Nanobody recognition of a helix and strand in a halobacterial output domain

A leucine in one helix of the target lay where two loops of the starting nanobody met. The target was a halobacterial output domain-containing protein from Halolamina, possibly just one domain of it. All structures here were computed, and outcomes reflect predictions rather than measured affinities.

Target sequence: MDRDNQGVAERVVGAVATVSGVDPLVLPPLYDAIDPDALDALVEGMTDGEVVFTYAECEITVTAAGVIDVEGSGPATRSAETVPTSN

Starting nanobody: DVQLVESGGGLVQPGGSLRLSCAASGDISGIKLMGWYRQAPGKQRELVATILSTGVSAYADSVKGRFTISRDNAKNTVYLQMNSLRPEDTAVYYCNADLSFRPGSDDNYWGQGTLVTVSS

A model of the two together, with the target as the first chain:
């Protein structure tokens, strides 16, 4: 992307869409979990640490440096109850 | 205006626990963030933890896994459960209610502060 100032809120939606395997437009609005402007302002105002919240059935962690971690499968993965692998 | 009433500070041994409480009253409809900052001697005031009304939480790296912030929306009260306390946690802890989502902005209210001392 050519935009250097893309906020973390937009990147969170993109990261969840990637994990979930769906178009970002079909995800629930991020605002239902956190105000996008709030997320951007909070991350910009922190010197260290992280923000933790649930969005689209994923656990989201955003560090003060803007690194996004997505844990979970998102709303599109209803068939995950099979255990296809064993070590 | 917003009033913040803090409680829960004190002296505790390393490894111990404390729970801080902060009740907000007054014109609270504009509050975007509630939480705690701390200031140790010779250091800058730093964010410890903050929480939105939706339950979204943020934590400083130094306290993650040991401290938990929570909110009772019916009582307009936030809590900070501090476990596994260390001498480095010794500081004055300030309750903060912020009218913006940027931590430490000028549009905020502060409690009077409560001293937490972690010493053997």
């Amino acid at each position: 992307m050519d935009r250097d100032n893309q906020g973390v809120a937009e990147r969170v939606v993109g990261a969840v869409a990637t994990v979930s395997g769906v178009d970002p437009l079909v995800l629930p609005p991020l605002y239902d979990a956190i105000d996008p402007d709030a997320l951007d302002a909070l991350v910009e105002g922190m010197t260290d640490g992280e923000v933790v919240f649930t969005y689209a059935e994923c656990e989201i962690t955003v560090t003060a440096a803007g690194v996004i971690d997505v844990e979970g499968s998102g709303p599109a993965t209803r068939s995950a109850e099979t255990v296809p692998t064993s070590n | 205006d917003v009033q913040l009433v803090e409680s829960g500070g004190g002296l505790v041994q390393p490894g111990g626990s404390l729970r801080l409480s902060c009740a907000a009253s007054g014109d609270i409809s504009g509050i975007k963030l509630m939480g705690w900052y701390r200031q140790a001697p010779g250091k800058q005031r730093e964010l410890v933890a903050t929480i939105l009304s939706t339950g979204v939480s943020a934590y400083a790296d130094s306290v993650k896994g040991r401290f938990t912030i929570s909110r009772d929306n019916a009582k307009n009260t936030v809590y900070l459960q501090m476990n596994s306390l260390r001498p480095e946690d010794t500081a004055v802890y300030y309750c903060n209610a912020d009218l913006s989502f940027r931590p430490g902005s000028d549009d905020n209210y502060w409690g009077q502060g409560t001293l937490v001392t972690v010493s053997s």

Numbering is sequential along each chain rather than by an antibody scheme. The target leucine, Leu42, touched binder Leu33 in CDR1 and Pro103 in CDR3. Nearby, CDR2 formed backbone hydrogen bonds with Glu50 and Val52 of a target strand. A script chose the mutations, all in the binder, and each design was built on and compared with the current lead, initially the starting nanobody.

With p.Leu52Phe and p.Tyr59Leu in CDR2, the predicted interaction was disfavoured. Binder Leu52 had touched target Ile34, and phenylalanine also reached Ala38, Leu39 and Leu42. Position 59 kept its backbone bond to target Glu50. However, binder Ala58 lost target Met46, and CDR3 lost contacts with Leu42, suggesting that the larger ring displaced its neighbours.

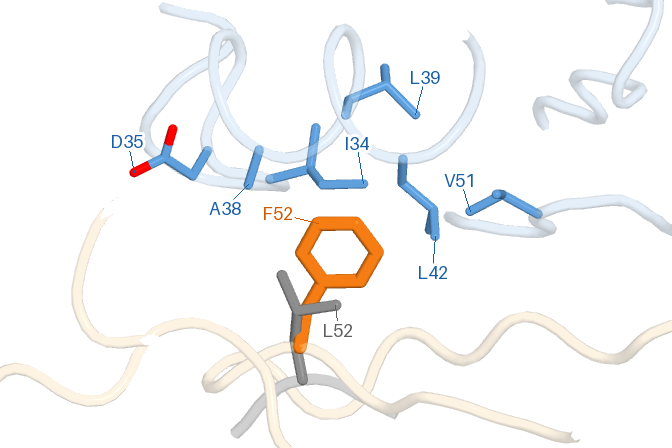
The p.Leu52Phe mutation near target Ile34, Ala38, Leu39 and Leu42, with the old side chain gray, the new one orange and target residues blue. These views use one predicted model apiece and draw its polar contacts as dashes; the discussion ignores those that don't recur across predictions.

Owing to p.Ser57Thr in CDR2 and p.Gly104Tyr in CDR3, the modelled complex weakened. Threonine preserved the backbone bond to target Val52, and neither residue at 104 made steady contact. Binder Phe101 lost its backbone bond to target Leu42, while Pro103 left Leu42 and Gly45. Either mutation might have shifted the loop.

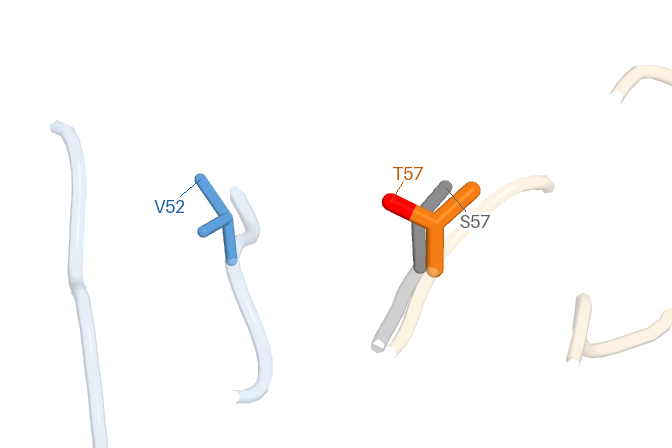
The p.Ser57Thr mutation beside target Val52.

For p.Thr54Asn in CDR2 with p.Asn108Gly in CDR3, the predicted binding outlook was positive. Threonine had only grazed target Ala33, whereas the longer-reaching asparagine amide hydrogen-bonded to its backbone. Binder Leu52 added contacts with target Ala38 and Leu42, although Phe101 lost its backbone bond. Position 108 had no steady contact either way, making the new bond a plausible but unisolated cause. This design became the current lead.

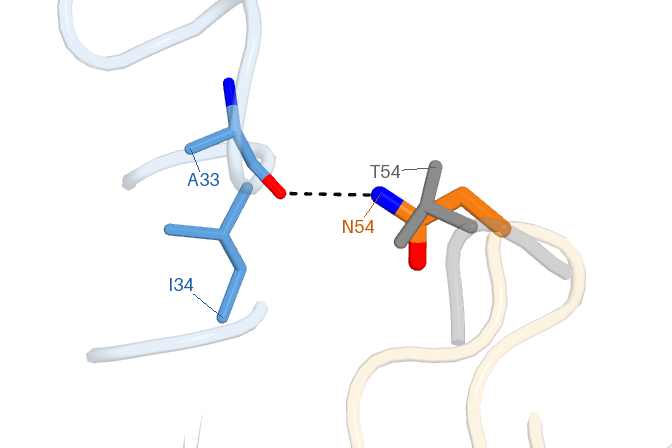
The p.Thr54Asn mutation beside target Ala33 and Ile34.

The computed verdict on p.Ser57Pro with the CDR3 mutation p.Asp98Asn was stabilizing, and both were carried forward. The contacts did not explain it: position 57 still bonded to the backbone of target Val52, and position 98 still made no steady contact. Proline can accept a backbone hydrogen bond and may have stiffened CDR2 in a suitable shape. Removing a negative charge may also have suited this acidic target.

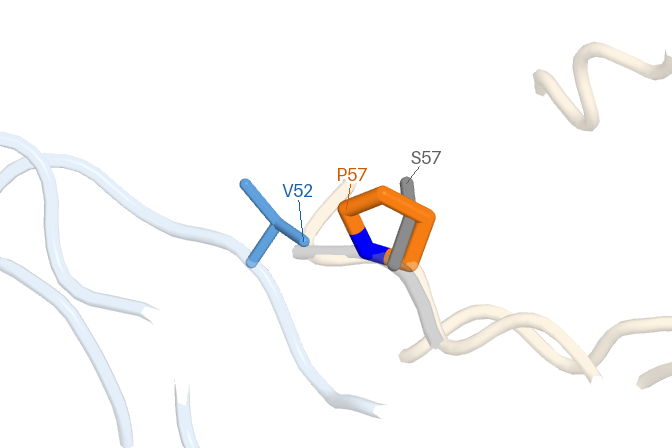
The p.Ser57Pro mutation beside target Val52.

The predicted affinity of the design with p.Tyr59Phe and p.Phe101Leu was far lower than that of the current lead. Position 59 lost its hydroxyl but kept its backbone bond. Binder Phe101 had rested against target Asp35 and Ala38, while leucine touched Ala38 and Ala41 instead. A flat ring may have covered this end of the helix better, though the hydroxyl could also have mattered.

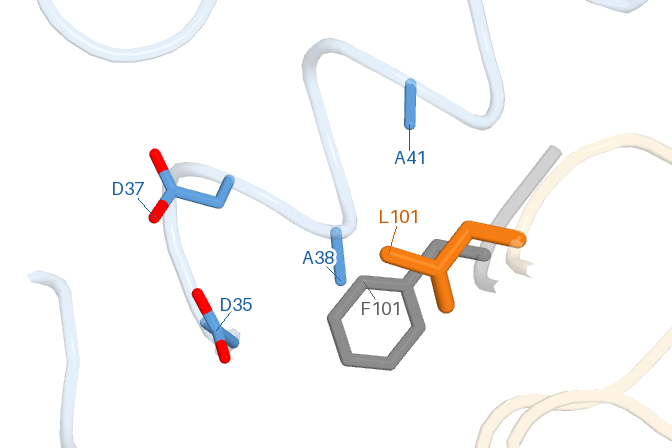
The p.Phe101Leu mutation near target Asp35, Asp37, Ala38 and Ala41.

Combining p.Pro57Lys and p.Phe101Ile gave a large predicted regression. Lysine kept the backbone bond to target Val52, and isoleucine, like leucine, exchanged target Asp35 for Ala41. Binder Leu52 lost target Ala38, Pro103 lost Gly45, and Arg102 lost its salt bridge to Glu44. Hydrophobicity alone seemed insufficient at 101, although proline had been removed too.

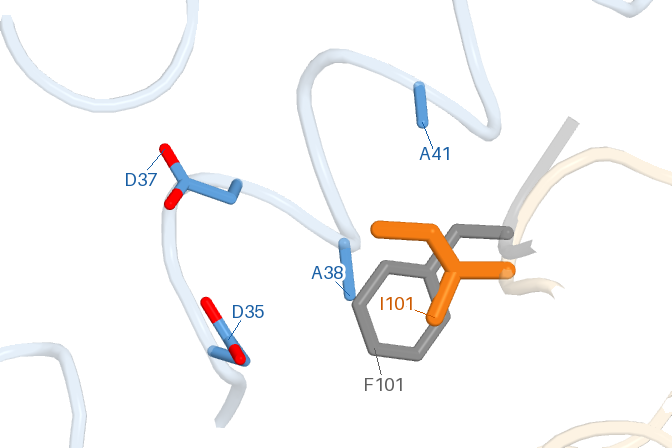
The p.Phe101Ile mutation near target Asp35, Asp37, Ala38 and Ala41.

Under p.Asn54Thr and p.Pro57Ala, the modelled interaction was disfavoured. Returning to threonine removed the hydrogen bond to target Ala33, while alanine maintained the backbone pairing with Val52. The result fitted a useful role for the amide, for proline's rigidity, or for both.

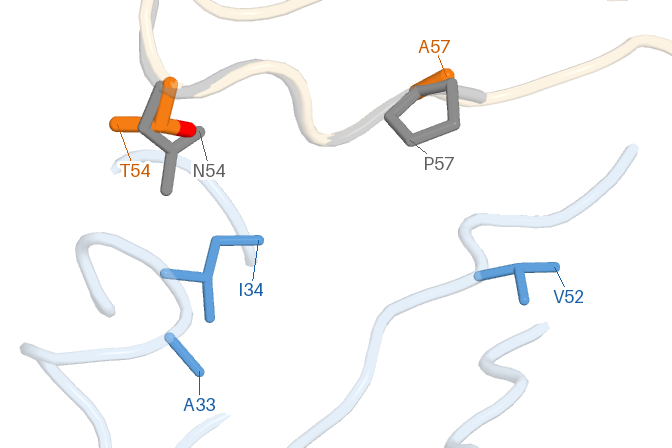
The p.Pro57Ala and p.Asn54Thr mutations near target Ala33, Ile34 and Val52.

With p.Leu99Asn and p.Gly104Tyr in CDR3, the predicted complex strengthened, and this design became the current lead. Position 99 made no steady contact before or after, and tyrosine merely brushed target Gly45 and Thr47, so contacts explained little. The same tyrosine had appeared in a weaker design alongside Thr57. Its value may have depended on context, or the accompanying mutations may have decided both results.

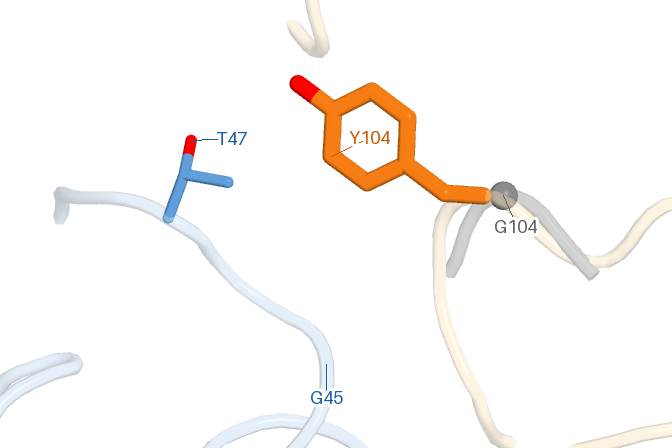
The p.Gly104Tyr mutation near target Gly45 and Thr47.

The computed outlook for p.Leu52Tyr with p.Ala58Ile was strongly negative. Binder Leu52 had fitted against target Ile34, Ala38 and Leu42, and Ala58 against Met46 and Val51. With both enlarged, no reliable binding arrangement emerged. Crowding of this nonpolar surface was a reasonable inference, but new contacts could not be assigned.

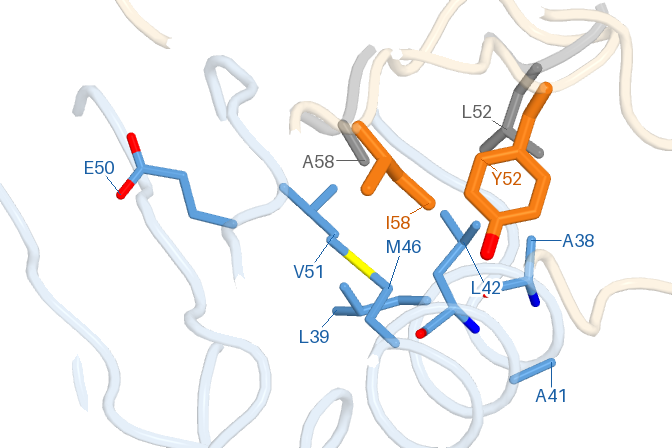
The p.Leu52Tyr and p.Ala58Ile variant laid onto the earlier design's pose, near target Ala38, Leu42, Met46 and Val51.

The pair p.Pro57Glu and p.Arg102Gly was predicted to be strongly destabilizing. Binder Arg102 had lain against target Glu44 and Gly45, forming a salt bridge with the former, and glycine made no steady contact. Glutamate kept the backbone bond at 57, but binder Leu33, Leu47 and Leu52 each lost nonpolar contacts. Removing a positive charge while adding a negative one probably suited the acidic surface poorly.

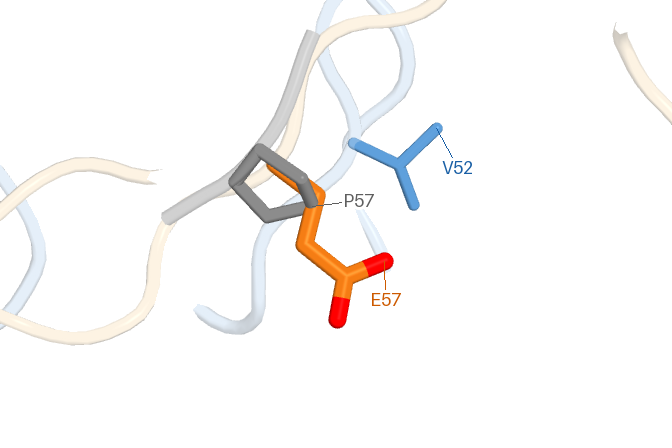
The p.Pro57Glu mutation beside target Val52.

With p.Pro57Thr and p.Tyr104Gly, modelled affinity fell far below that of the current lead. The backbone bond to target Val52 survived, the light touch on Gly45 and Thr47 vanished, and binder Val56 gained contact with Ile34. Such small changes did not account for the drop. Threonine at 57 had now accompanied a loss whichever way position 104 was changed, hinting that it suited CDR2 poorly.

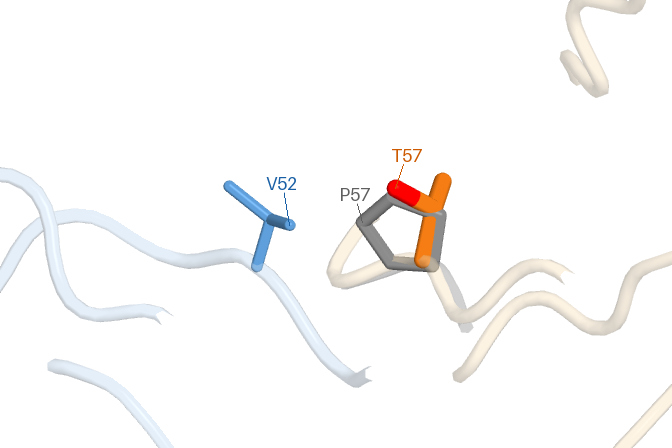
The p.Pro57Thr mutation beside target Val52.

Introducing p.Leu33Phe and p.Leu52Ile produced a large computed regression. Phenylalanine added target Ala38 to the existing Leu42 contact, and isoleucine retained the partners of leucine. Binder Lys32 even gained a salt bridge to target Asp35. Yet Pro57 lost its backbone bond to target Val52, Ala58 lost Met46, and Phe101 lost Asp35. Extra bulk or altered branching against the helix may have pushed CDR2 away from the strand.

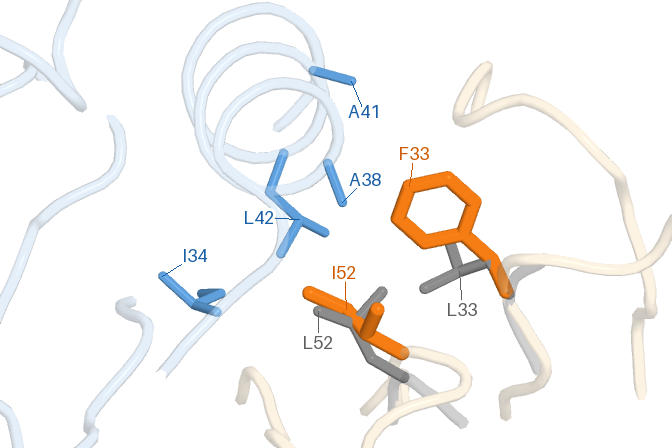
The p.Leu52Ile and p.Leu33Phe mutations near target Ile34, Ala38, Ala41 and Leu42.

Under p.Tyr59Arg and p.Pro103Tyr, the predicted interaction was heavily disfavoured. Arginine kept the backbone bond and added a salt bridge to target Glu50 and contact with Val52. Tyrosine at 103 retained target Leu42 and Gly45 and extended to Met46. Meanwhile, binder Leu47 and Ala58 both lost Met46, and Arg102 lost its bridge to Glu44. The new ring seemed to compete for a methionine that was already well covered.

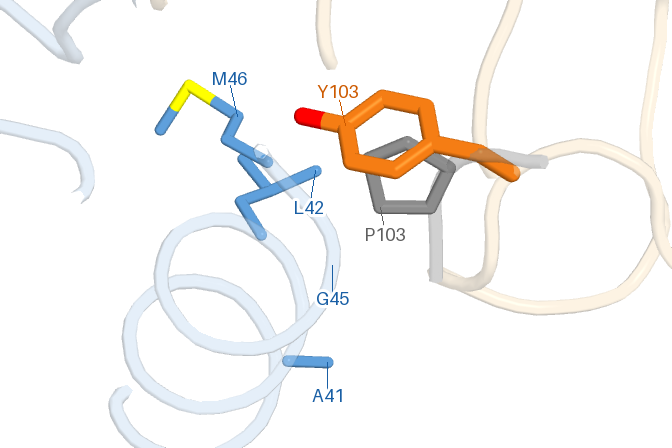
The p.Pro103Tyr mutation near target Ala41, Leu42, Gly45 and Met46.

Owing to p.Pro57Lys and p.Ala58Phe, the modelled complex weakened sharply. These positions had supplied the backbone bond to target Val52 and the contacts with Met46 and Val51, but the variant could not be placed with confidence. Lysine at 57 had previously allowed a defined complex, so suspicion fell mainly on a ring where only a methyl group had been.

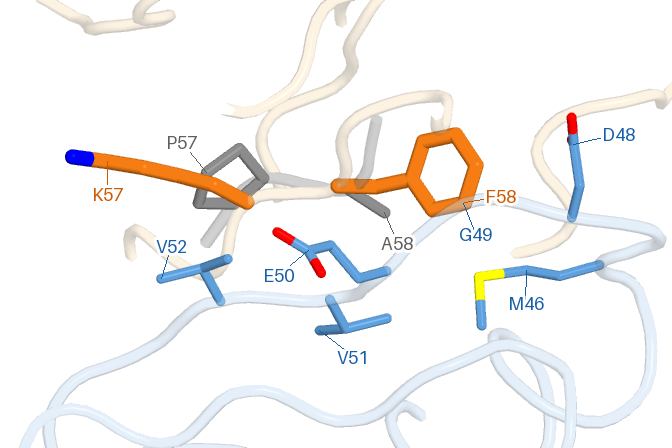
The p.Ala58Phe and p.Pro57Lys mutations near target Met46, Glu50, Val51 and Val52.

For p.Leu52Glu with p.Phe101Ile, the predicted outlook was very poor, and the binder's position was uncertain. Leucine's place among target Ile34, Ala38 and Leu42 was nonpolar, and burying a carboxylate there would be expected to be costly. The ring that had covered target Asp35 and Ala38 was also gone, so both mutations may have contributed.

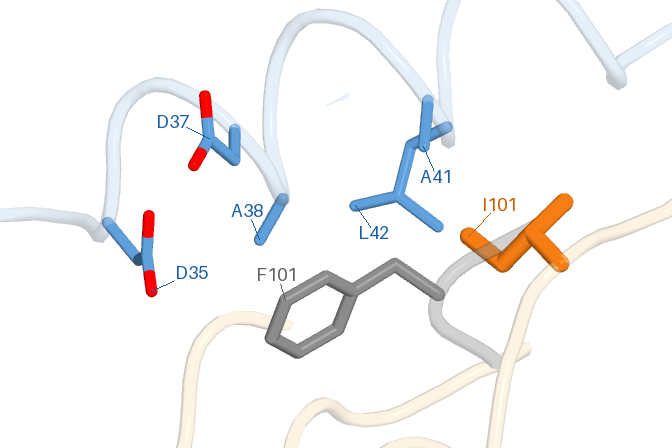
The p.Phe101Ile mutation, with the variant laid onto the earlier design's pose, near target Asp35, Ala38, Ala41 and Leu42.

The computed verdict on p.Ala58Arg with p.Pro103Tyr was strongly destabilizing, again without a trustworthy arrangement. Alanine had sat against target Met46 and Val51, and proline against Leu42 and Gly45. Tyrosine at 103 had earlier permitted a defined complex, which pointed to arginine being too large and polar for position 58, despite the target's acidity.

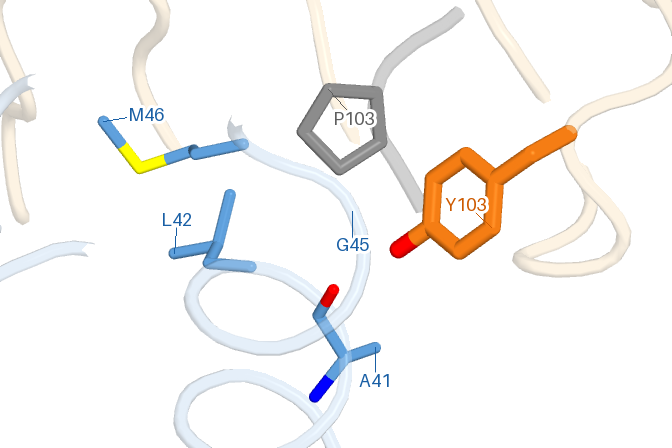
The p.Pro103Tyr mutation, with the variant laid onto the earlier design's pose, near target Ala41, Leu42, Gly45 and Met46.

The best design overall carried p.Thr54Asn, p.Ser57Pro, p.Asp98Asn, p.Leu99Asn, p.Gly104Tyr and p.Asn108Gly. It was predicted to bind far better than the starting nanobody, with a confidently modelled interface.

Final nanobody: DVQLVESGGGLVQPGGSLRLSCAASGDISGIKLMGWYRQAPGKQRELVATILSNGVPAYADSVKGRFTISRDNAKNTVYLQMNSLRPEDTAVYYCNANNSFRPYSDDGYWGQGTLVTVSS

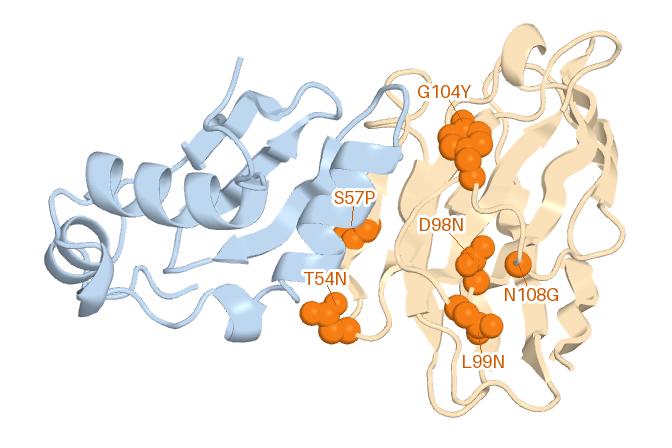
The whole final complex, with the target pale blue, the binder pale orange and side chains that differ from the start as orange spheres.

The predictions favoured a close fit of modest nonpolar side chains at the centre of the site: binder Leu33 and Leu52 against the helix bearing target Leu42, framework Leu47 against Met46, and compact Pro103 over Leu42 and Gly45. Binder Ala58, facing target Met46 and Val51, appeared to need to stay small. Around it, Pro57 and Tyr59 paired through their backbones with the target strand, and Val56 covered Phe53. At the edges, the preferred design had an amide at binder position 54 for the backbone of target Ala33, an aromatic ring at 101 over Asp35 and Ala38, and positive charges at 102 and framework position 64 for Glu44 and Glu50.

Because mutations came in pairs, these individual preferences remained inferences. The predictions argued against enlarging binder positions 33, 52, 58 or 103, placing charge on the nonpolar patch, or giving up Pro57, Phe101 or Arg102. They favoured additions that left the strand pairing and central packing intact, since new contacts repeatedly failed to compensate when established ones were lost.